User: The target is the PLAT domain of putative lipoxygenase 5 from Oryza sativa subsp. japonica.

Target sequence: ARAVVTVRRRRKEDAKDRFAEQLDALADRVGRSVLLELVSTETDPRKGTPKKSKPSALVGWFDKKDVKAERVVYTAEFAVDAGFGEPGAVTVLNRHQREFYIESIVVEGFPTGPAHFTCNSWVQPTRVSRDRRVFFS

Starting nanobody binder: QVQLQESGGGLVQPGGSLRLSCAASGFTFSSGFASWVRQAPGEGREWVSYIHWSLGITYYADSVKGRFTIARDNVKNTLYLLMDSLKSDDTAVYYCAREYWQLSSSNLWELKLVWGQGTQVTVSS

All structures and effects on binding here are computed estimates, untested by experiment.

In the first trial, does the binder change I57Y weaken the interaction?

Reply: No, the predicted interaction is essentially unaffected. Binder I57, in CDR2, rests against target V73. The tyrosine variant cannot be placed reliably, so contacts do not explain the tie. The starting design remains the parent sequence, the best so far, on which each trial builds.

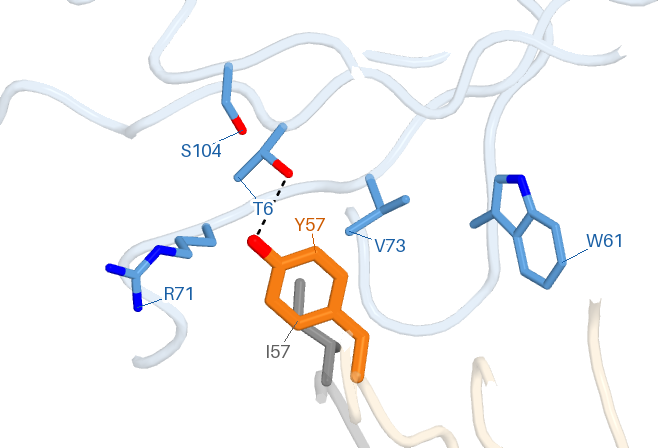
I57Y near target T6, W61, R71 and V73, with the old side chain gray, the new one orange and target residues blue. Throughout, dashed lines are the polar contacts of just the one model drawn; a bond that most other predictions lack is treated as absent in the text.

User: Is the binder worse than the parent sequence after F33L, H52L, L103W and N107L?

Reply: Yes, it is predicted to bind worse. Binder F33 lies against target R2 and W61, while binder H52 hydrogen-bonds to target E108, which a leucine side chain cannot do. That may matter, but the new pose is uncertain and no change is isolated.

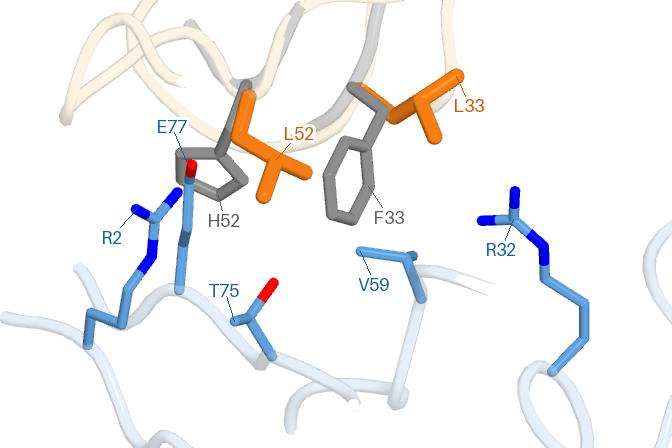
H52L and F33L, with the old binder overlaid on the new pose, near target R2, V59 and T75.

User: Explain briefly how G32N, F33L, L103N and N107G alter binding.

Reply: They erode predicted binding. In CDR1, the backbone of binder G32 hydrogen-bonds to target E108. Adding a side chain might disturb that close approach, though no dependable pose shows which change is responsible.

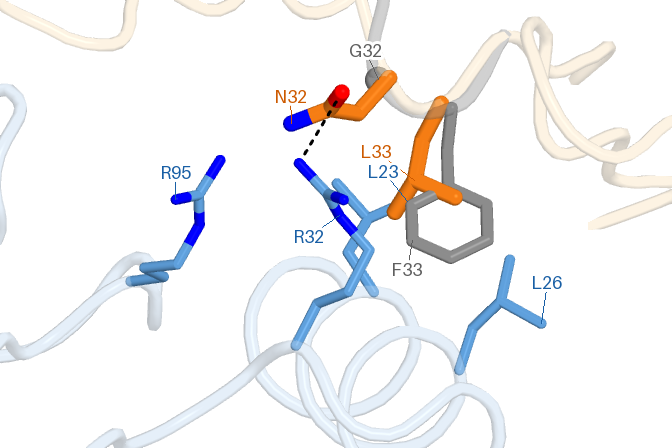
F33L and G32N, overlaid in the new pose, near target L23, L26 and R32.

User: What happens to binding with F29N and G32H?

Reply: It likely goes down. Binder F29 covers target P111 and G113, a surface that plausibly suits an aromatic ring better than a polar amide. Binder G32 is also replaced again, and the unresolved pose leaves either explanation open.

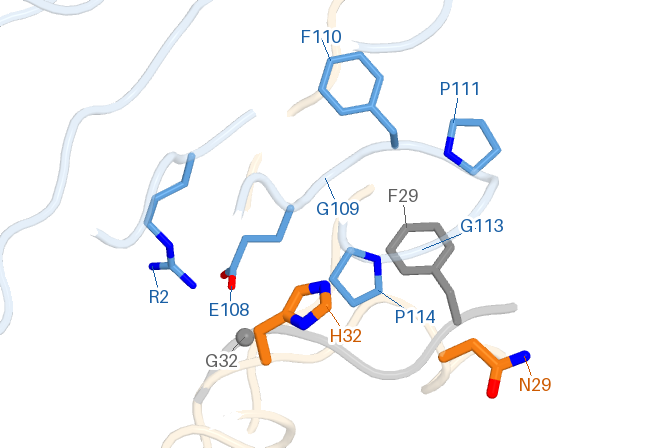
G32H and F29N near target E108, P111, G113 and P114.

User: Characterise the effect of L111D.

Reply: Unfavourable: predicted binding suffers. Binder L111, in CDR3, only grazes target R2. Aspartate could in principle pair with arginine, but no reliable pose supports that, and so faint a contact does not explain the loss.

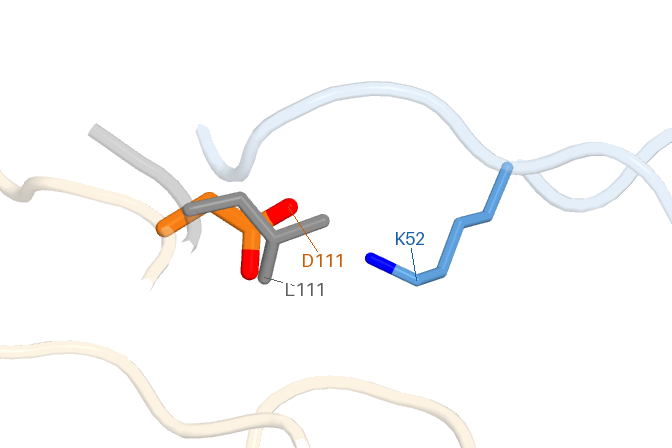
L111D, overlaid in the new pose, near target K52.

User: Does F33I weaken the interaction?

Reply: No, the modelled interaction is about the same. Binder I33 keeps the contact with target W61 but gives up target R2, while binder Y50 gains a hydrogen bond to the target W61 backbone. The aromatic ring seems dispensable. The parent sequence stays unchanged.

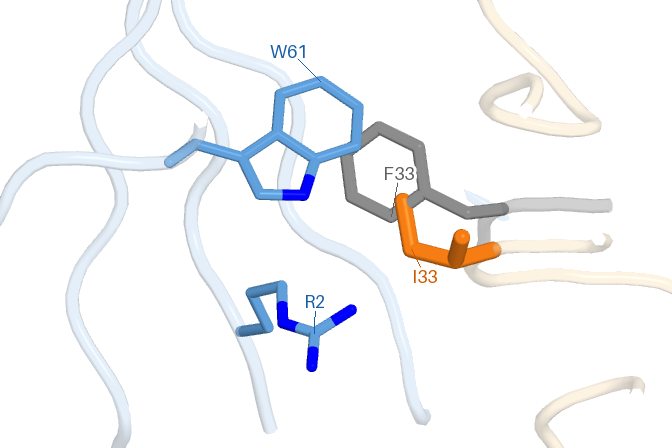
F33I beside target R2 and W61.

User: Is the binder worse after W109L?

Reply: No, it is predicted to bind better. In CDR3, binder W109 contacts target P111, whereas leucine also reaches target G109 and F110, suggesting that the smaller hydrophobic side chain fits more closely. Binder S31 gains a hydrogen bond to target E108, although binder N107 loses its backbone bond to target A82. W109L enters the parent sequence.

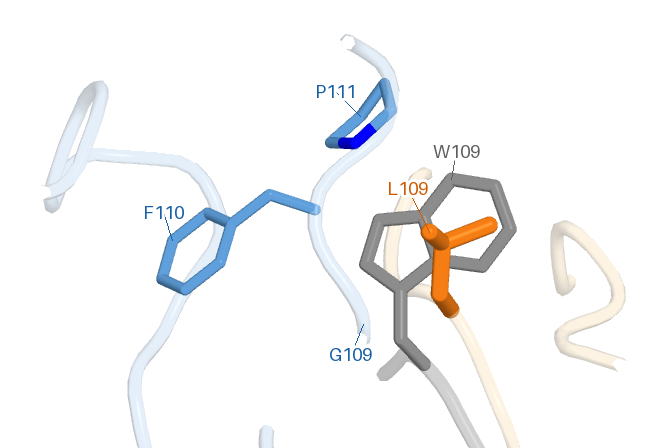
W109L, overlaid in the new pose, beside target G109, F110 and P111.

User: How do S30Y, F33M, H52V and I57E alter binding?

Reply: They sharply erode predicted binding, leaving no trustworthy pose. Binder F33, H52 and I57 together cover target strand residues including V4 and V73. Valine cannot reproduce the histidine's hydrogen bond to target E108, and glutamate may suit the valine patch poorly despite target R71 nearby. Neither effect is isolated.

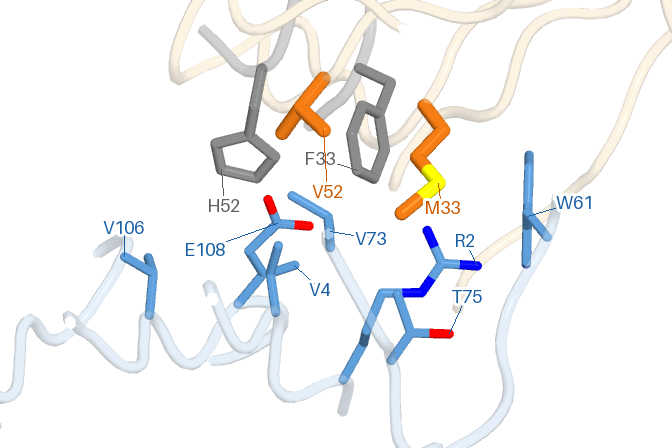
F33M and H52V near target V4, W61, V73 and E108.

User: What happens to binding in the E99W variant?

Reply: It likely drops steeply. Binder E99, in CDR3, forms a salt bridge with target R2. Tryptophan removes the charge and adds bulk, either of which could explain why the variant has no clear placement.

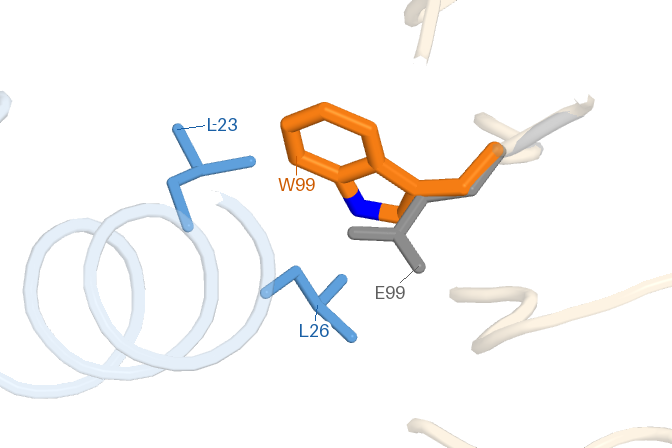
E99W, overlaid in the new pose, near target L23 and L26.

User: Characterise the effect of N107G alone.

Reply: Mildly favourable: predicted binding improves slightly. Binder N107 only brushes target A82, and glycine makes no persistent contact. Contacts do not explain the gain, though glycine may let CDR3 bend more easily. The change is kept.

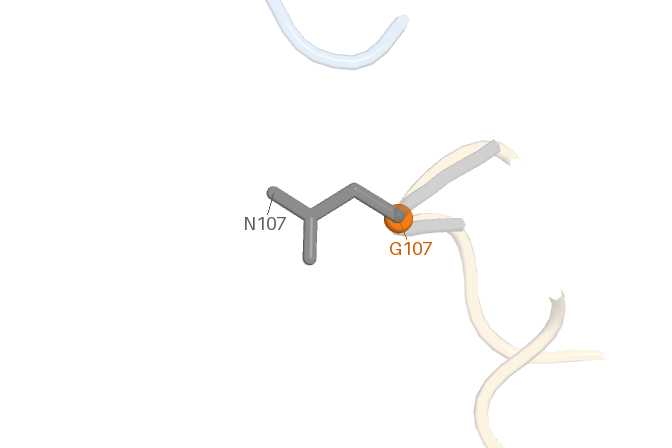
N107G, with no target residue close enough to draw.

User: Do S31Y, G32Q, H52Y and L108K weaken the interaction?

Reply: Yes, they are expected to weaken it. Binder Y31 trades a hydrogen bond to target E108 for one to target H116, while binder Y52 retains the bond to target E108. However, binder Q32 loses glycine's backbone bond to that glutamate, and binder K108 merely skims target V80 and D81, where leucine sat against target D81 and A82. The losses apparently outweigh the added contacts.

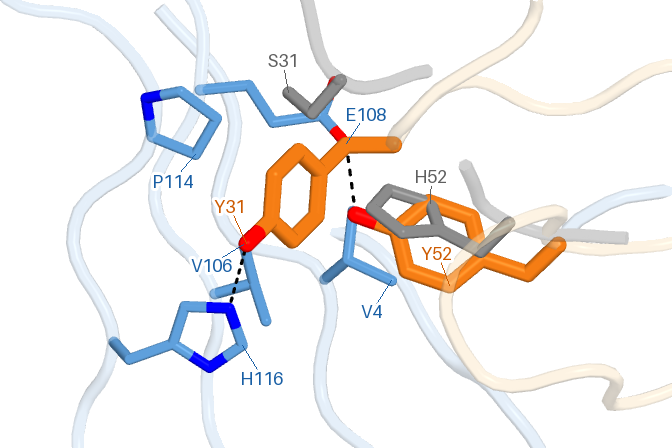
S31Y and H52Y near target V4, E108, P114 and H116.

User: Is the binder worse after F33V, L55V, L103I and L111P?

Reply: No, it is predicted to bind far better, in a shifted pose. Binder V33 gives up most of phenylalanine's contacts, V55 still meets target V4 and V106, I103 newly reaches target A82, and P111 stays marginal. In CDR2, binder S54 gains a hydrogen bond to target E108, and binder Y59 gains one to the target V73 backbone. Smaller side chains may permit this reseating, but no single change can be credited. All four join the parent sequence.

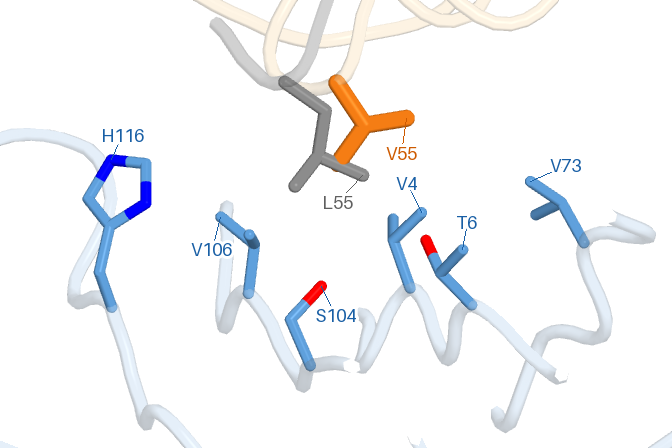
L55V near target V4, T6, V73 and V106.

User: Explain briefly how V55E alters binding.

Reply: It severely erodes predicted binding, and the pose becomes uncertain. Binder V55 sits against target V4 and V106. Leucine and valine both fit this nonpolar patch, whereas burying a charged glutamate there is probably costly.

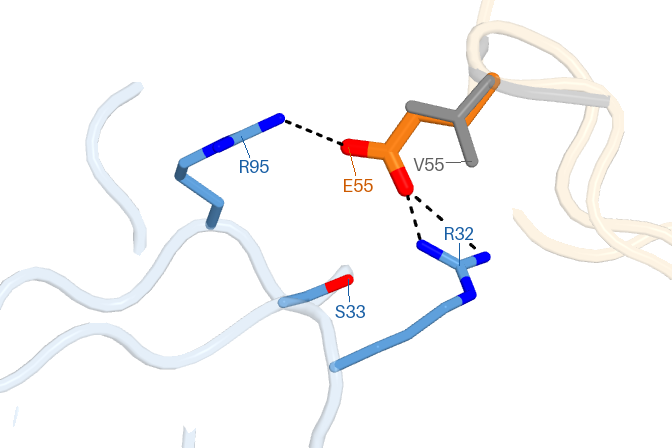
V55E, overlaid in the new pose, near target R32, S33 and R95.

User: What happens to binding with I103F?

Reply: It likely goes down. Binder F103 keeps the contact with target A82 and adds target P111. But binder L108 loses target A79 and V80, and binder L109 loses its backbone hydrogen bond to target A1. The ring seems to gain its contact at the expense of the rest of CDR3.

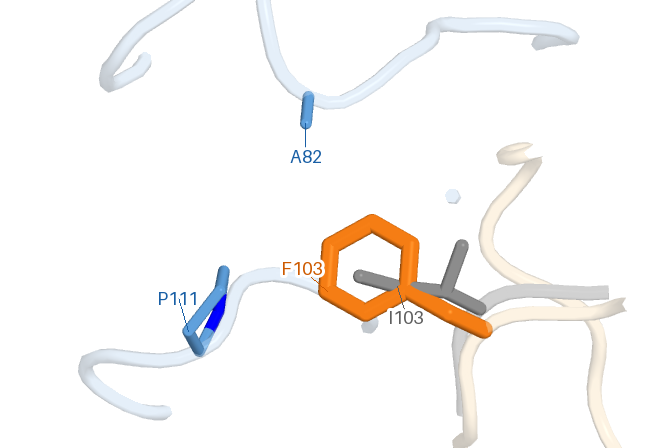
I103F beside target A82 and P111.

User: Characterise the effect of W101R.

Reply: Strongly unfavourable: predicted binding suffers greatly. Binder W101, in CDR3, spreads across target A1, R2, E108 and G109. Arginine lacks that broad ring and might repel target R2, although no reliable pose confirms this.

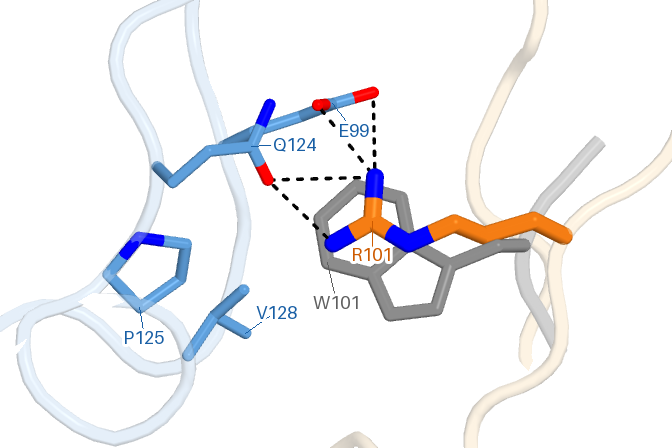
W101R, overlaid in the new pose, near target E99, Q124 and P125.

User: Do I57Y and G107D weaken the interaction?

Reply: Yes, the modelled interaction is far weaker. Binder I57 contacts target T6, R71 and V73; tyrosine keeps only the last, while reaching target W61 and V72 and hydrogen-bonding to target D63. Binder D107 makes a backbone bond to target A82. Meanwhile, binder Y59 loses its bond to target V73, and binder E99 approaches the like-charged target E108. I57Y alone is neutral in the starting design, so the cause could be the aspartate, the shifted interface or both.

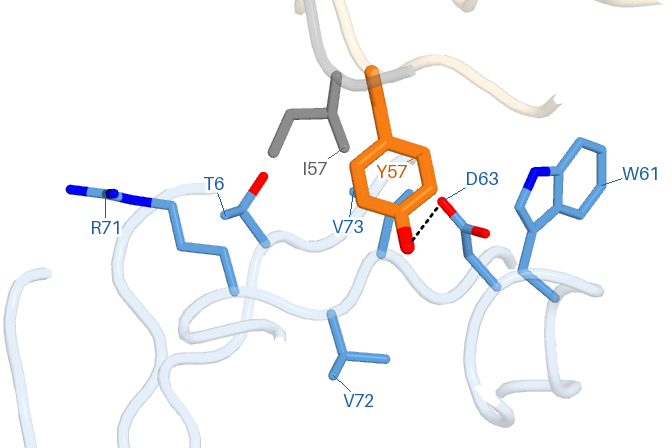
I57Y near target W61, D63, R71 and V73.

User: Is the binder worse after G32T, V33M, L108I and L109W?

Reply: Yes, it is predicted to bind far worse, with no settled pose. Binder L108 lies along target A79, V80 and D81, and binder L109 makes backbone bonds to target A1 and V80. Restoring tryptophan undoes an earlier gain and may crowd this fit, though replacing binder G32 could also contribute.

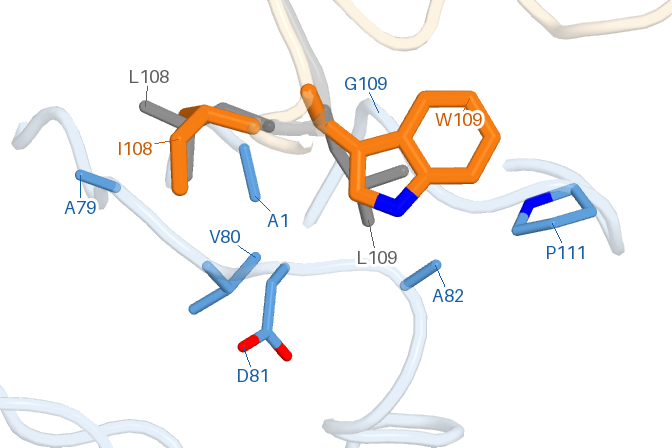
L109W and L108I near target A1, A79, V80 and D81.

User: How do T58A and S106T alter binding?

Reply: They slightly boost predicted binding. Neither binder position, 58 in CDR2 or 106 in CDR3, holds a lasting target contact before or after. Binder Y59 gains contact with target K64, so the benefit may be indirect. Both changes are carried forward.

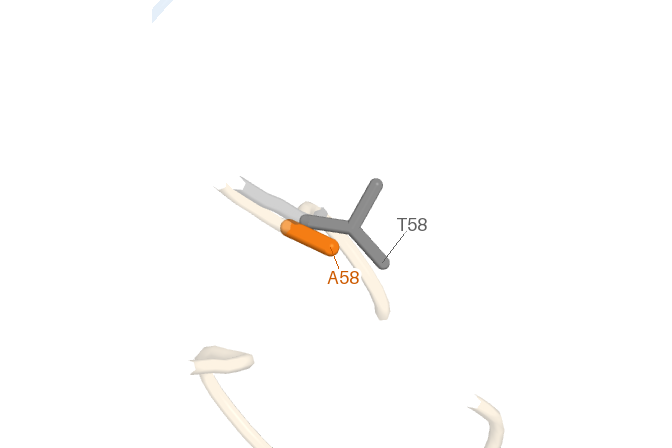
T58A, with no target residue close enough to draw.

User: What happens to binding with G32S, H52Y, G107N and L109W?

Reply: It likely falls sharply. In the parent sequence, binder H52 rests on target V73, while binder G32, G107 and L109 all bond to the target through their backbones. Larger side chains may obstruct these close approaches, but the pose is too uncertain to tell.

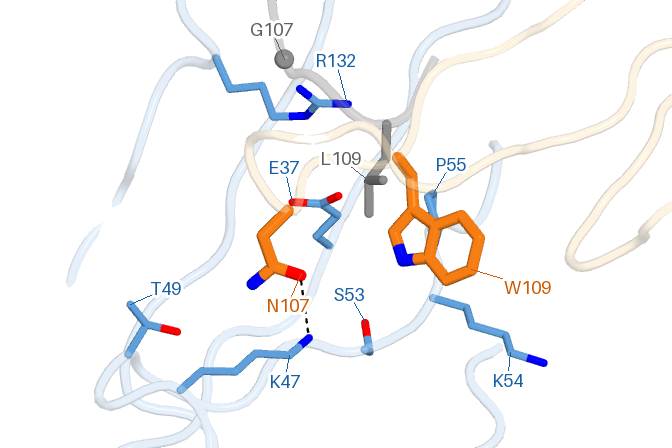
L109W and G107N, overlaid in the new pose, near target K47, T49 and P55.

User: Which design is best overall, and what does this target want?

Reply: The best carries F33V, L55V, T58A, L103I, S106T, N107G, W109L and L111P. It is predicted to bind far better than the start, with a confidently modelled interface.

Final sequence: QVQLQESGGGLVQPGGSLRLSCAASGFTFSSGVASWVRQAPGEGREWVSYIHWSVGIAYYADSVKGRFTIARDNVKNTLYLLMDSLKSDDTAVYYCAREYWQISSTGLLEPKLVWGQGTQVTVSS

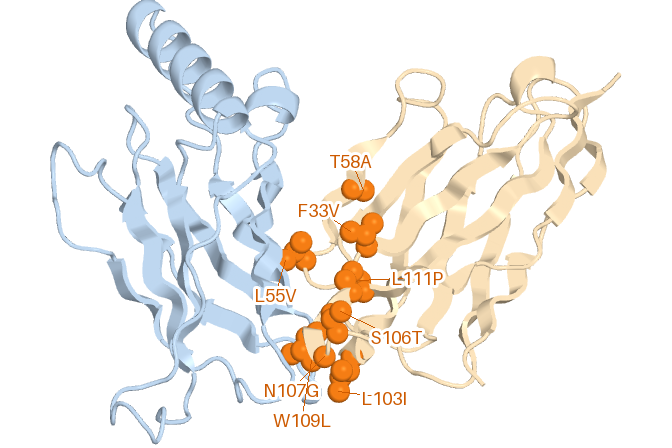
The final complex, with the target pale blue, the binder pale orange and side chains that differ from the start as orange spheres.

In the binder's CDR3, the predictions favour acidic E99 paired with target R2, the broad ring of W101 beside it, and isoleucine over phenylalanine at 103. They also favour a flexible G107 followed by leucines at 108 and 109, which lie along target A79 to A82, supported by backbone hydrogen bonds.

In CDR1 and CDR2, they favour the binder's G32 backbone and polar S54 bonding to target E108, aliphatic V55 and I57 over target V4 and V73, and binder Y59 bonding to the target V73 backbone. Binder position 33 can be small and hydrophobic.

They argue against glutamate at binder 55, replacing binder E99 or W101, and bulky rings at binder 103 or 109. Every variant replacing binder G32 also fares worse, though always alongside other changes.